# Minibinder design against a ChrB C-terminal domain-containing protein

The target was a bacterial ChrB C-terminal domain-containing protein.

Target sequence: MKWVTRERPKIDRIACPWLIARFIDDAPEFLYVPAKDVLAVAEAQGAVPYDIPGVELSHVGELCSFDALLAKYKLDAPPLQQLAAIVRGADTSRLDLTPQSAGLYAISLGLSKKFSDDHEMLRYGMVMYDALYAWCESR

Starting binder sequence: GESRRERRRRERRERVDEEAEELFDATEEYLEKNGTPEQRELFEEHQGEFRAMMRILFAAGYNQ

Here is the predicted structure of the unmutated complex.
Amino acid sequence: MKWVTRERPKIDRIACPWLIARFIDDAPEFLYVPAKDVLAVAEAQGAVPYDIPGVELSHVGELCSFDALLAKYKLDAPPLQQLAAIVRGADTSRLDLTPQSAGLYAISLGLSKKFSDDHEMLRYGMVMYDALYAWCESR
Amino acid sequence: GESRRERRRRERRERVDEEAEELFDATEEYLEKNGTPEQRELFEEHQGEFRAMMRILFAAGYNQ
């Protein structure tokens, strides 16, 4: 299945693709386009839009796009809930929500600055979220 | 001797190092079981970067 969001250097573009790839879609294809093009590309290519204003899989209130995916696909395993809190803190600028939220925010900004290619950035992000999930499972 | 402030700082660094090493080992194990060959190669070739990120993950919480 194709998934599309806007190009940008922020946290959601790594957390959501990781969740999709590991728990939702066996063969995902991730598309990154300018914000103004996301809905048109979603329609033209049959892609699911996420993490942009106005779509189902986006921020609602104090919840982030990662939370929206968990709710839609009914993913309630305890390690995912722990990870969701870390991501939520990093993504909603509540960096004290969990002990790891500020660190995750800093890592995500660093990756965006180090890599100008969103797909290369995602390669590193996937490993980092695998690590964080494994850490959550061991708690 | 070591001041109270110096002791707390040292103990904090030791906890961060320990947690980061635990995370590093867990990641290696996870990728062995669940990672693609490409992901394992990326992790092995860039261990320094992943260790640094893992240290940042835990250290940033203690600076708040």

All structures and binding outcomes here were predicted computationally, not measured.

1. The swap p.Leu57Ala weakened predicted binding relative to the starting design. In the binder's second helix, Leu57 had rested against target Gln100, Leu104 and Ile107, whereas the alanine variant could not be placed reliably. A methyl group was probably too small to cover this largely hydrophobic patch. The starting design remained the current lead.

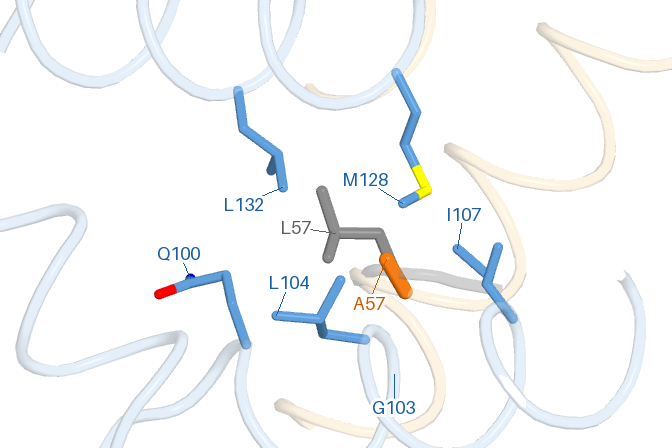
The p.Leu57Ala site, with the old side chain gray, the new one orange and target residues, including Gln100, Leu104 and Ile107, blue. In every panel, a dashed line is a polar contact in that particular model; the text counts only contacts that most of the models share.

2. With p.Glu18Arg, predicted binding was about the same. Glu18, in the binder's first helix, had made no consistent contact with the target, which may explain why reversing its charge mattered little. The variant's position on the target was uncertain, and the swap was not kept.

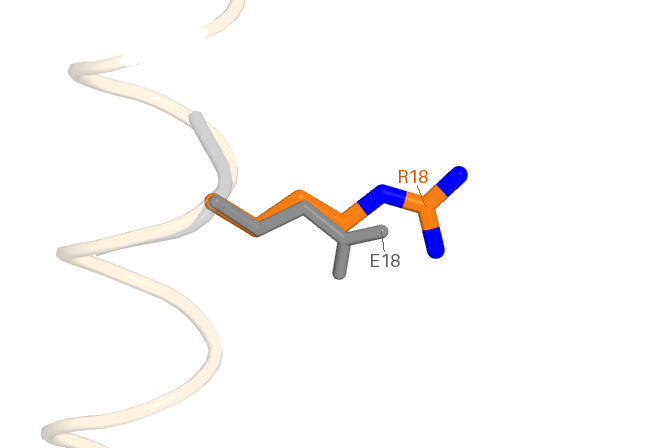
The p.Glu18Arg site, with no target residue near enough to draw.

3. Predicted binding became much stronger with p.Gly61Gln. Late in the binder's second helix, Gly61 had only grazed target Pro99, while glutamine settled against that loop residue. The gain plausibly came from covering the proline ring, and perhaps from steadying the helix by replacing a flexible glycine. This variant became the current lead.

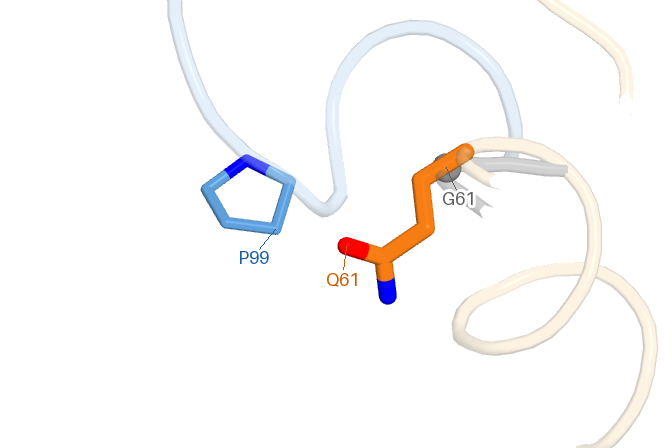
The swap p.Gly61Gln beside target Pro99.

4. At the same position, p.Gln61Pro made predicted binding weaker. Proline lay against target Pro99 as glutamine had, so the contacts did not explain the difference. Proline lacks a backbone amide hydrogen and, like glycine, may have supported the helix less well. The binder kept Gln61.

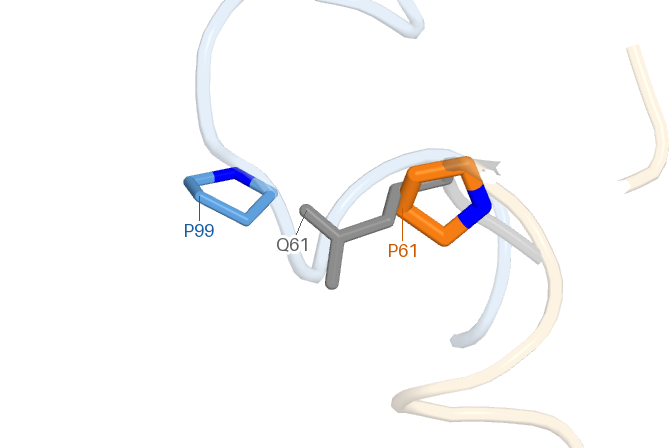
The swap p.Gln61Pro beside target Pro99.

5. The swap p.Phe50Tyr gave much weaker predicted binding and was discarded. In the binder's second helix, Phe50 had sat against target Tyr124 and Val127. Tyrosine kept both, reached target Met128 and hydrogen-bonded to the Tyr124 backbone. Elsewhere, however, binder Tyr30 left target Tyr133, binder Leu31 left target Asp130, and binder Gln39 lost its hydrogen bond to target Arg22. Accommodating the hydroxyl may have shifted the binder at the expense of these interactions.

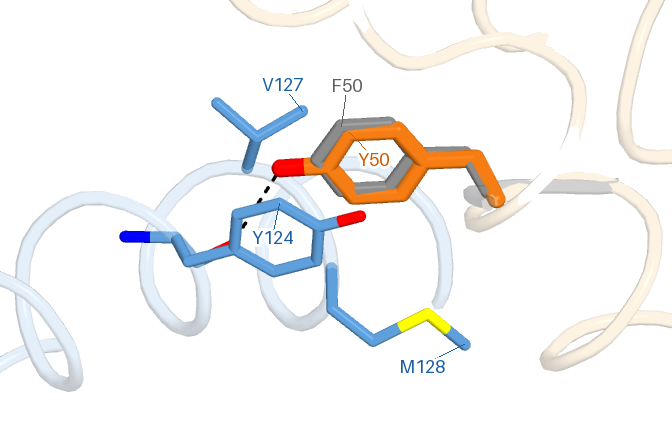
The swap p.Phe50Tyr among target Tyr124, Val127 and Met128.

6. Predicted binding was far weaker after p.Phe58Val. From the binder's second helix, Phe58 had leaned on target Gln100 and Trp135, but valine held no lasting contact. It was probably too short to replace an aromatic ring beside the tryptophan. The current lead retained Phe58.

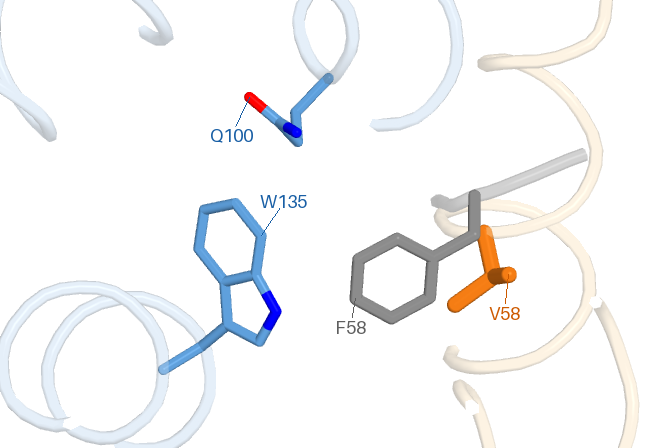
The swap p.Phe58Val near target Gln100 and Trp135.

7. The trial of p.Ala26Ile produced much stronger predicted binding. In the binder's first helix, Ala26 had scarcely reached target Ala134, whereas isoleucine fitted against it. Covering this small nonpolar residue apparently outweighed the loss of contacts between binder Leu31 and target Asp130 and between binder Phe43 and target Val127. The current lead now carried Ile26 and Gln61.

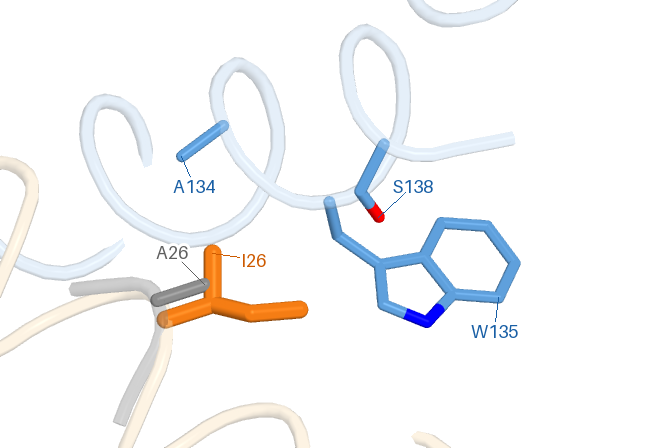
The swap p.Ala26Ile with target Ala134, Trp135 and Ser138.

8. Predicted binding hardly changed with p.Met54Phe. Met54, in the binder's second helix, had brushed target Met128 and Ala131, and phenylalanine met both more fully. The binder's Leu31 and Phe43 contacts returned, and its Asn34 backbone hydrogen-bonded to target Arg22, but its Phe50 lost target Met128. These changes may have offset one another, and the swap was not adopted.

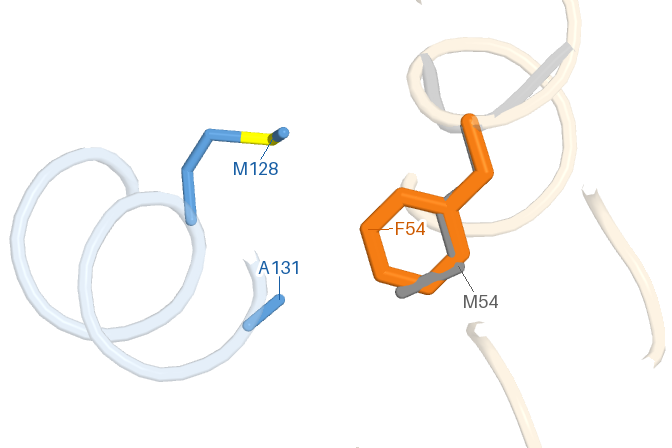
The swap p.Met54Phe next to target Met128 and Ala131.

9. Much weaker predicted binding followed p.Leu57Gly. In the current lead, binder Leu57 nestled among target Gln100, Leu104, Ile107 and Leu132; with glycine, no dependable bound arrangement emerged. As with alanine, the likely cost was lost hydrophobic bulk, possibly compounded here by a looser helix. Leucine stayed.

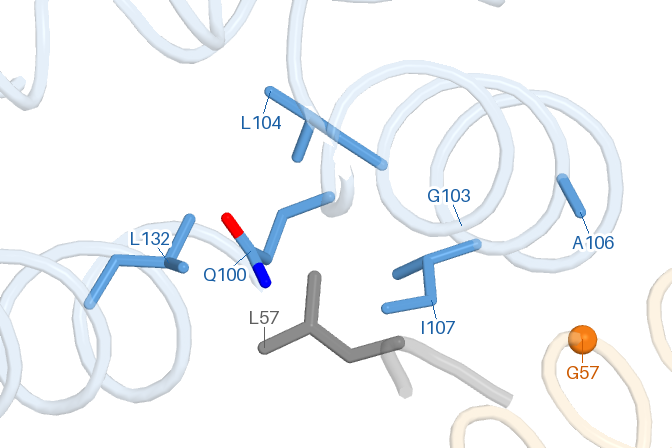
The p.Leu57Gly variant overlaid on the earlier design's pose, near target Gln100, Leu104, Ile107 and Leu132.

10. The swap p.Phe50Ile left predicted binding far weaker and was dropped. Binder Phe50 had spanned target Tyr124, Val127 and Met128, while the isoleucine variant had no trustworthy placement. Together with the tyrosine result, this suggested that the site favored a flat, wholly nonpolar ring, and that hydrophobicity alone was insufficient.

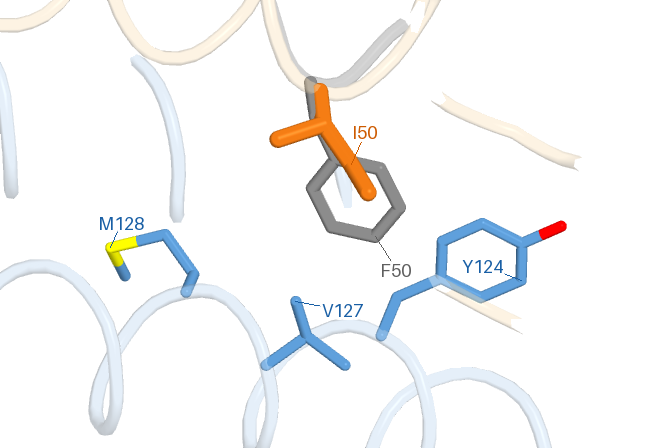
The swap p.Phe50Ile among target Tyr124, Val127 and Met128.

11. After p.Tyr30Val, predicted binding stayed roughly level. Tyr30, in the binder's first helix, had covered target Asp130, Tyr133 and Ala134, while valine merely skimmed Ala134. Binder Gln39 switched its hydrogen bond from target Arg22 to Asp130, and binder Leu57 lost target Leu132. The contacts did not explain why these losses cost so little. The current lead was unchanged.

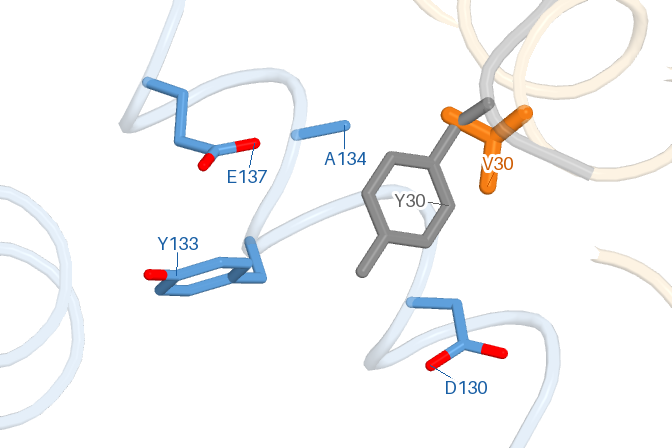
The swap p.Tyr30Val facing target Asp130, Tyr133, Ala134 and Glu137.

12. With p.Leu31Arg, predicted binding became much weaker. Leu31, in the binder's first helix, had lightly touched target Val127 and Asp130. Arginine lay against Asp130 and formed a salt bridge with it, but also approached the positively charged target Arg22. Binder Tyr30, Gln39 and Leu57 lost contact with target Tyr133, Val127 and Leu132, respectively. Charge repulsion and disturbed packing probably outweighed the salt bridge, and the swap was rejected.

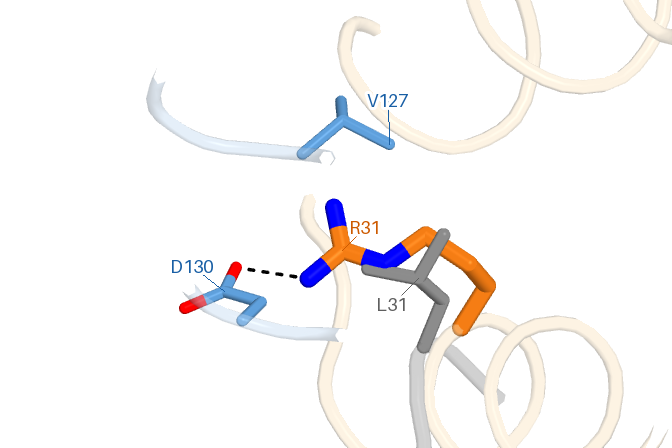
The swap p.Leu31Arg near target Val127 and Asp130.

13. The swap p.Thr27Met sharply weakened predicted binding and was set aside. In the binder's first helix, Thr27 had rested on target Ala131, and methionine extended to Val127 as well. Meanwhile, binder Tyr30 lost target Tyr133, binder Phe50 lost target Met128, and the hydrogen bond from binder Gln39 to target Arg22 disappeared. The longer side chain may have crowded a closely fitted spot.

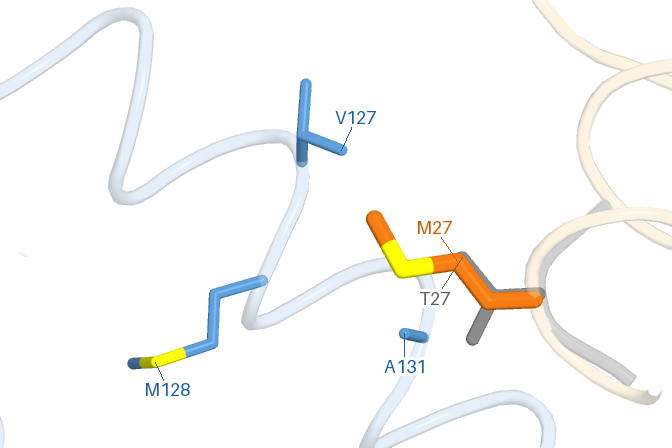
The swap p.Thr27Met with target Val127, Met128 and Ala131.

14. Predicted binding was essentially unchanged by p.Tyr30Trp. Like the binder's tyrosine, tryptophan contacted target Asp130 and Ala134, but it traded target Tyr133 for Arg22 and hydrogen-bonded to target Glu137. The backbone of binder Asn34 also bonded to Arg22. Alongside the valine result, this pointed to a tolerant position. The current lead kept Tyr30.

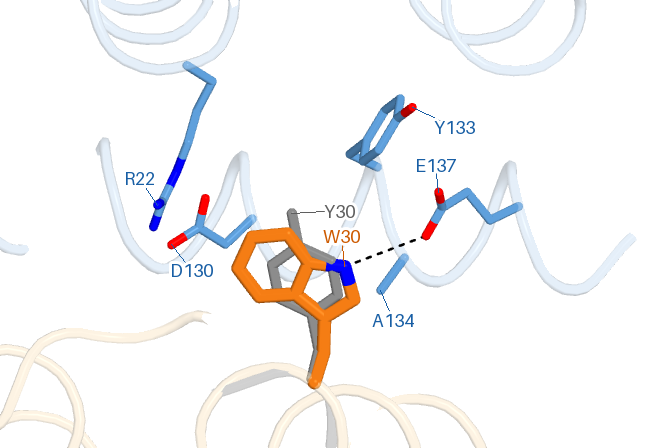
The swap p.Tyr30Trp amid target Arg22, Asp130, Tyr133, Ala134 and Glu137.

15. The swap p.Gln64Val made no clear difference to predicted binding and was not carried forward. At the binder's C-terminal tail, a glancing contact with target Leu95 gave way to an equally faint one with target Ala102. Binder Leu31 gained contact with target Asp130, and the binder's Asn34 backbone hydrogen-bonded to target Arg22, without evident benefit. The tail residue probably contributed little.

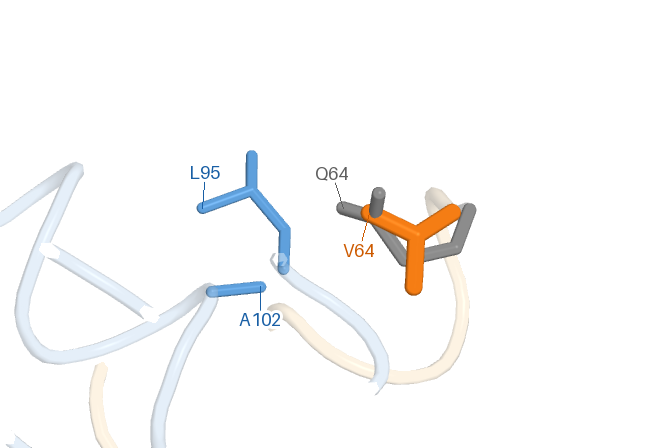
The swap p.Gln64Val near target Leu95 and Ala102.

16. Predicted binding turned much weaker with p.Met54Val. Binder Met54 had only brushed target Met128 and Ala131, yet the valine variant could not be positioned with confidence, so the contacts did not account for the size of the loss. Since phenylalanine was tolerated, valine may have been too short, or its branching near the backbone may have strained the helix here. Methionine was retained.

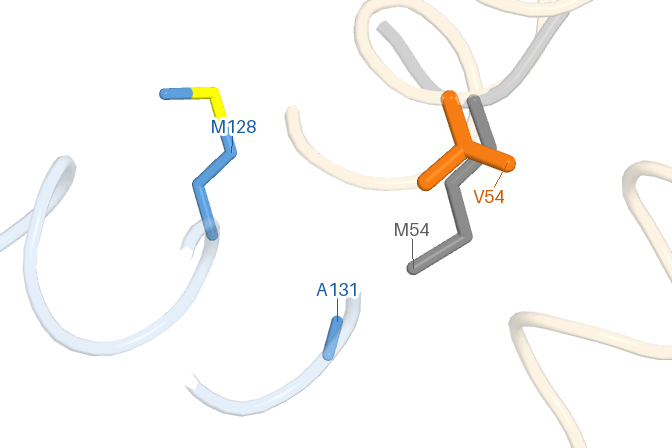
The swap p.Met54Val next to target Met128 and Ala131.

The best design overall came from trial 7 and combined p.Ala26Ile with p.Gly61Gln. Its predicted binding was much stronger than that of the starting design, and its interface was modelled with confidence.

Final binder sequence: GESRRERRRRERRERVDEEAEELFDITEEYLEKNGTPEQRELFEEHQGEFRAMMRILFAAQYNQ

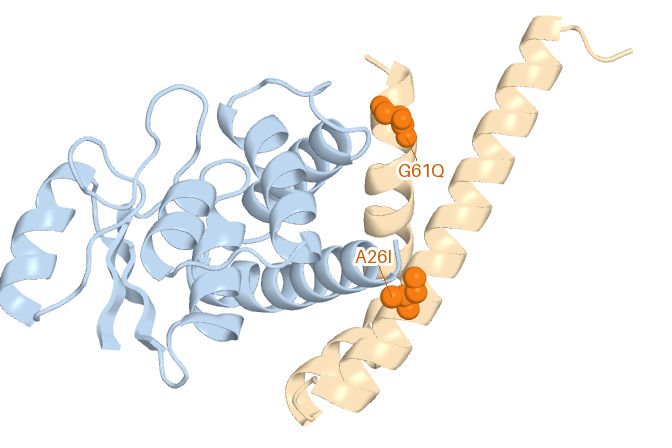
The whole final complex, with the target pale blue, the binder pale orange and the side chains from p.Ala26Ile and p.Gly61Gln as orange spheres.

Against this target, the predictions favored large nonpolar side chains along the binder's second helix: Phe50 against target Tyr124, Val127 and Met128, Leu57 against target Leu104, Ile107 and Leu132, and Phe58 against target Trp135. Binder position 54 accepted methionine or phenylalanine, while position 27 did better with compact threonine than with methionine. The gains came where a very small binder residue had only just reached the target, and a larger one closed the gap: hydrophobic Ile26 on target Ala134, and helix-compatible Gln61 on target Pro99. Binder positions 18, 30 and 64 tolerated the swaps tried.

The predictions disfavored shrinking binder positions 54, 57 or 58, replacing the Phe50 ring with isoleucine or adding a hydroxyl to it, placing proline at 61, and bringing a positive charge at 31 close to target Arg22. A new hydrogen bond or salt bridge was not enough to strengthen predicted binding, particularly when packing elsewhere was lost.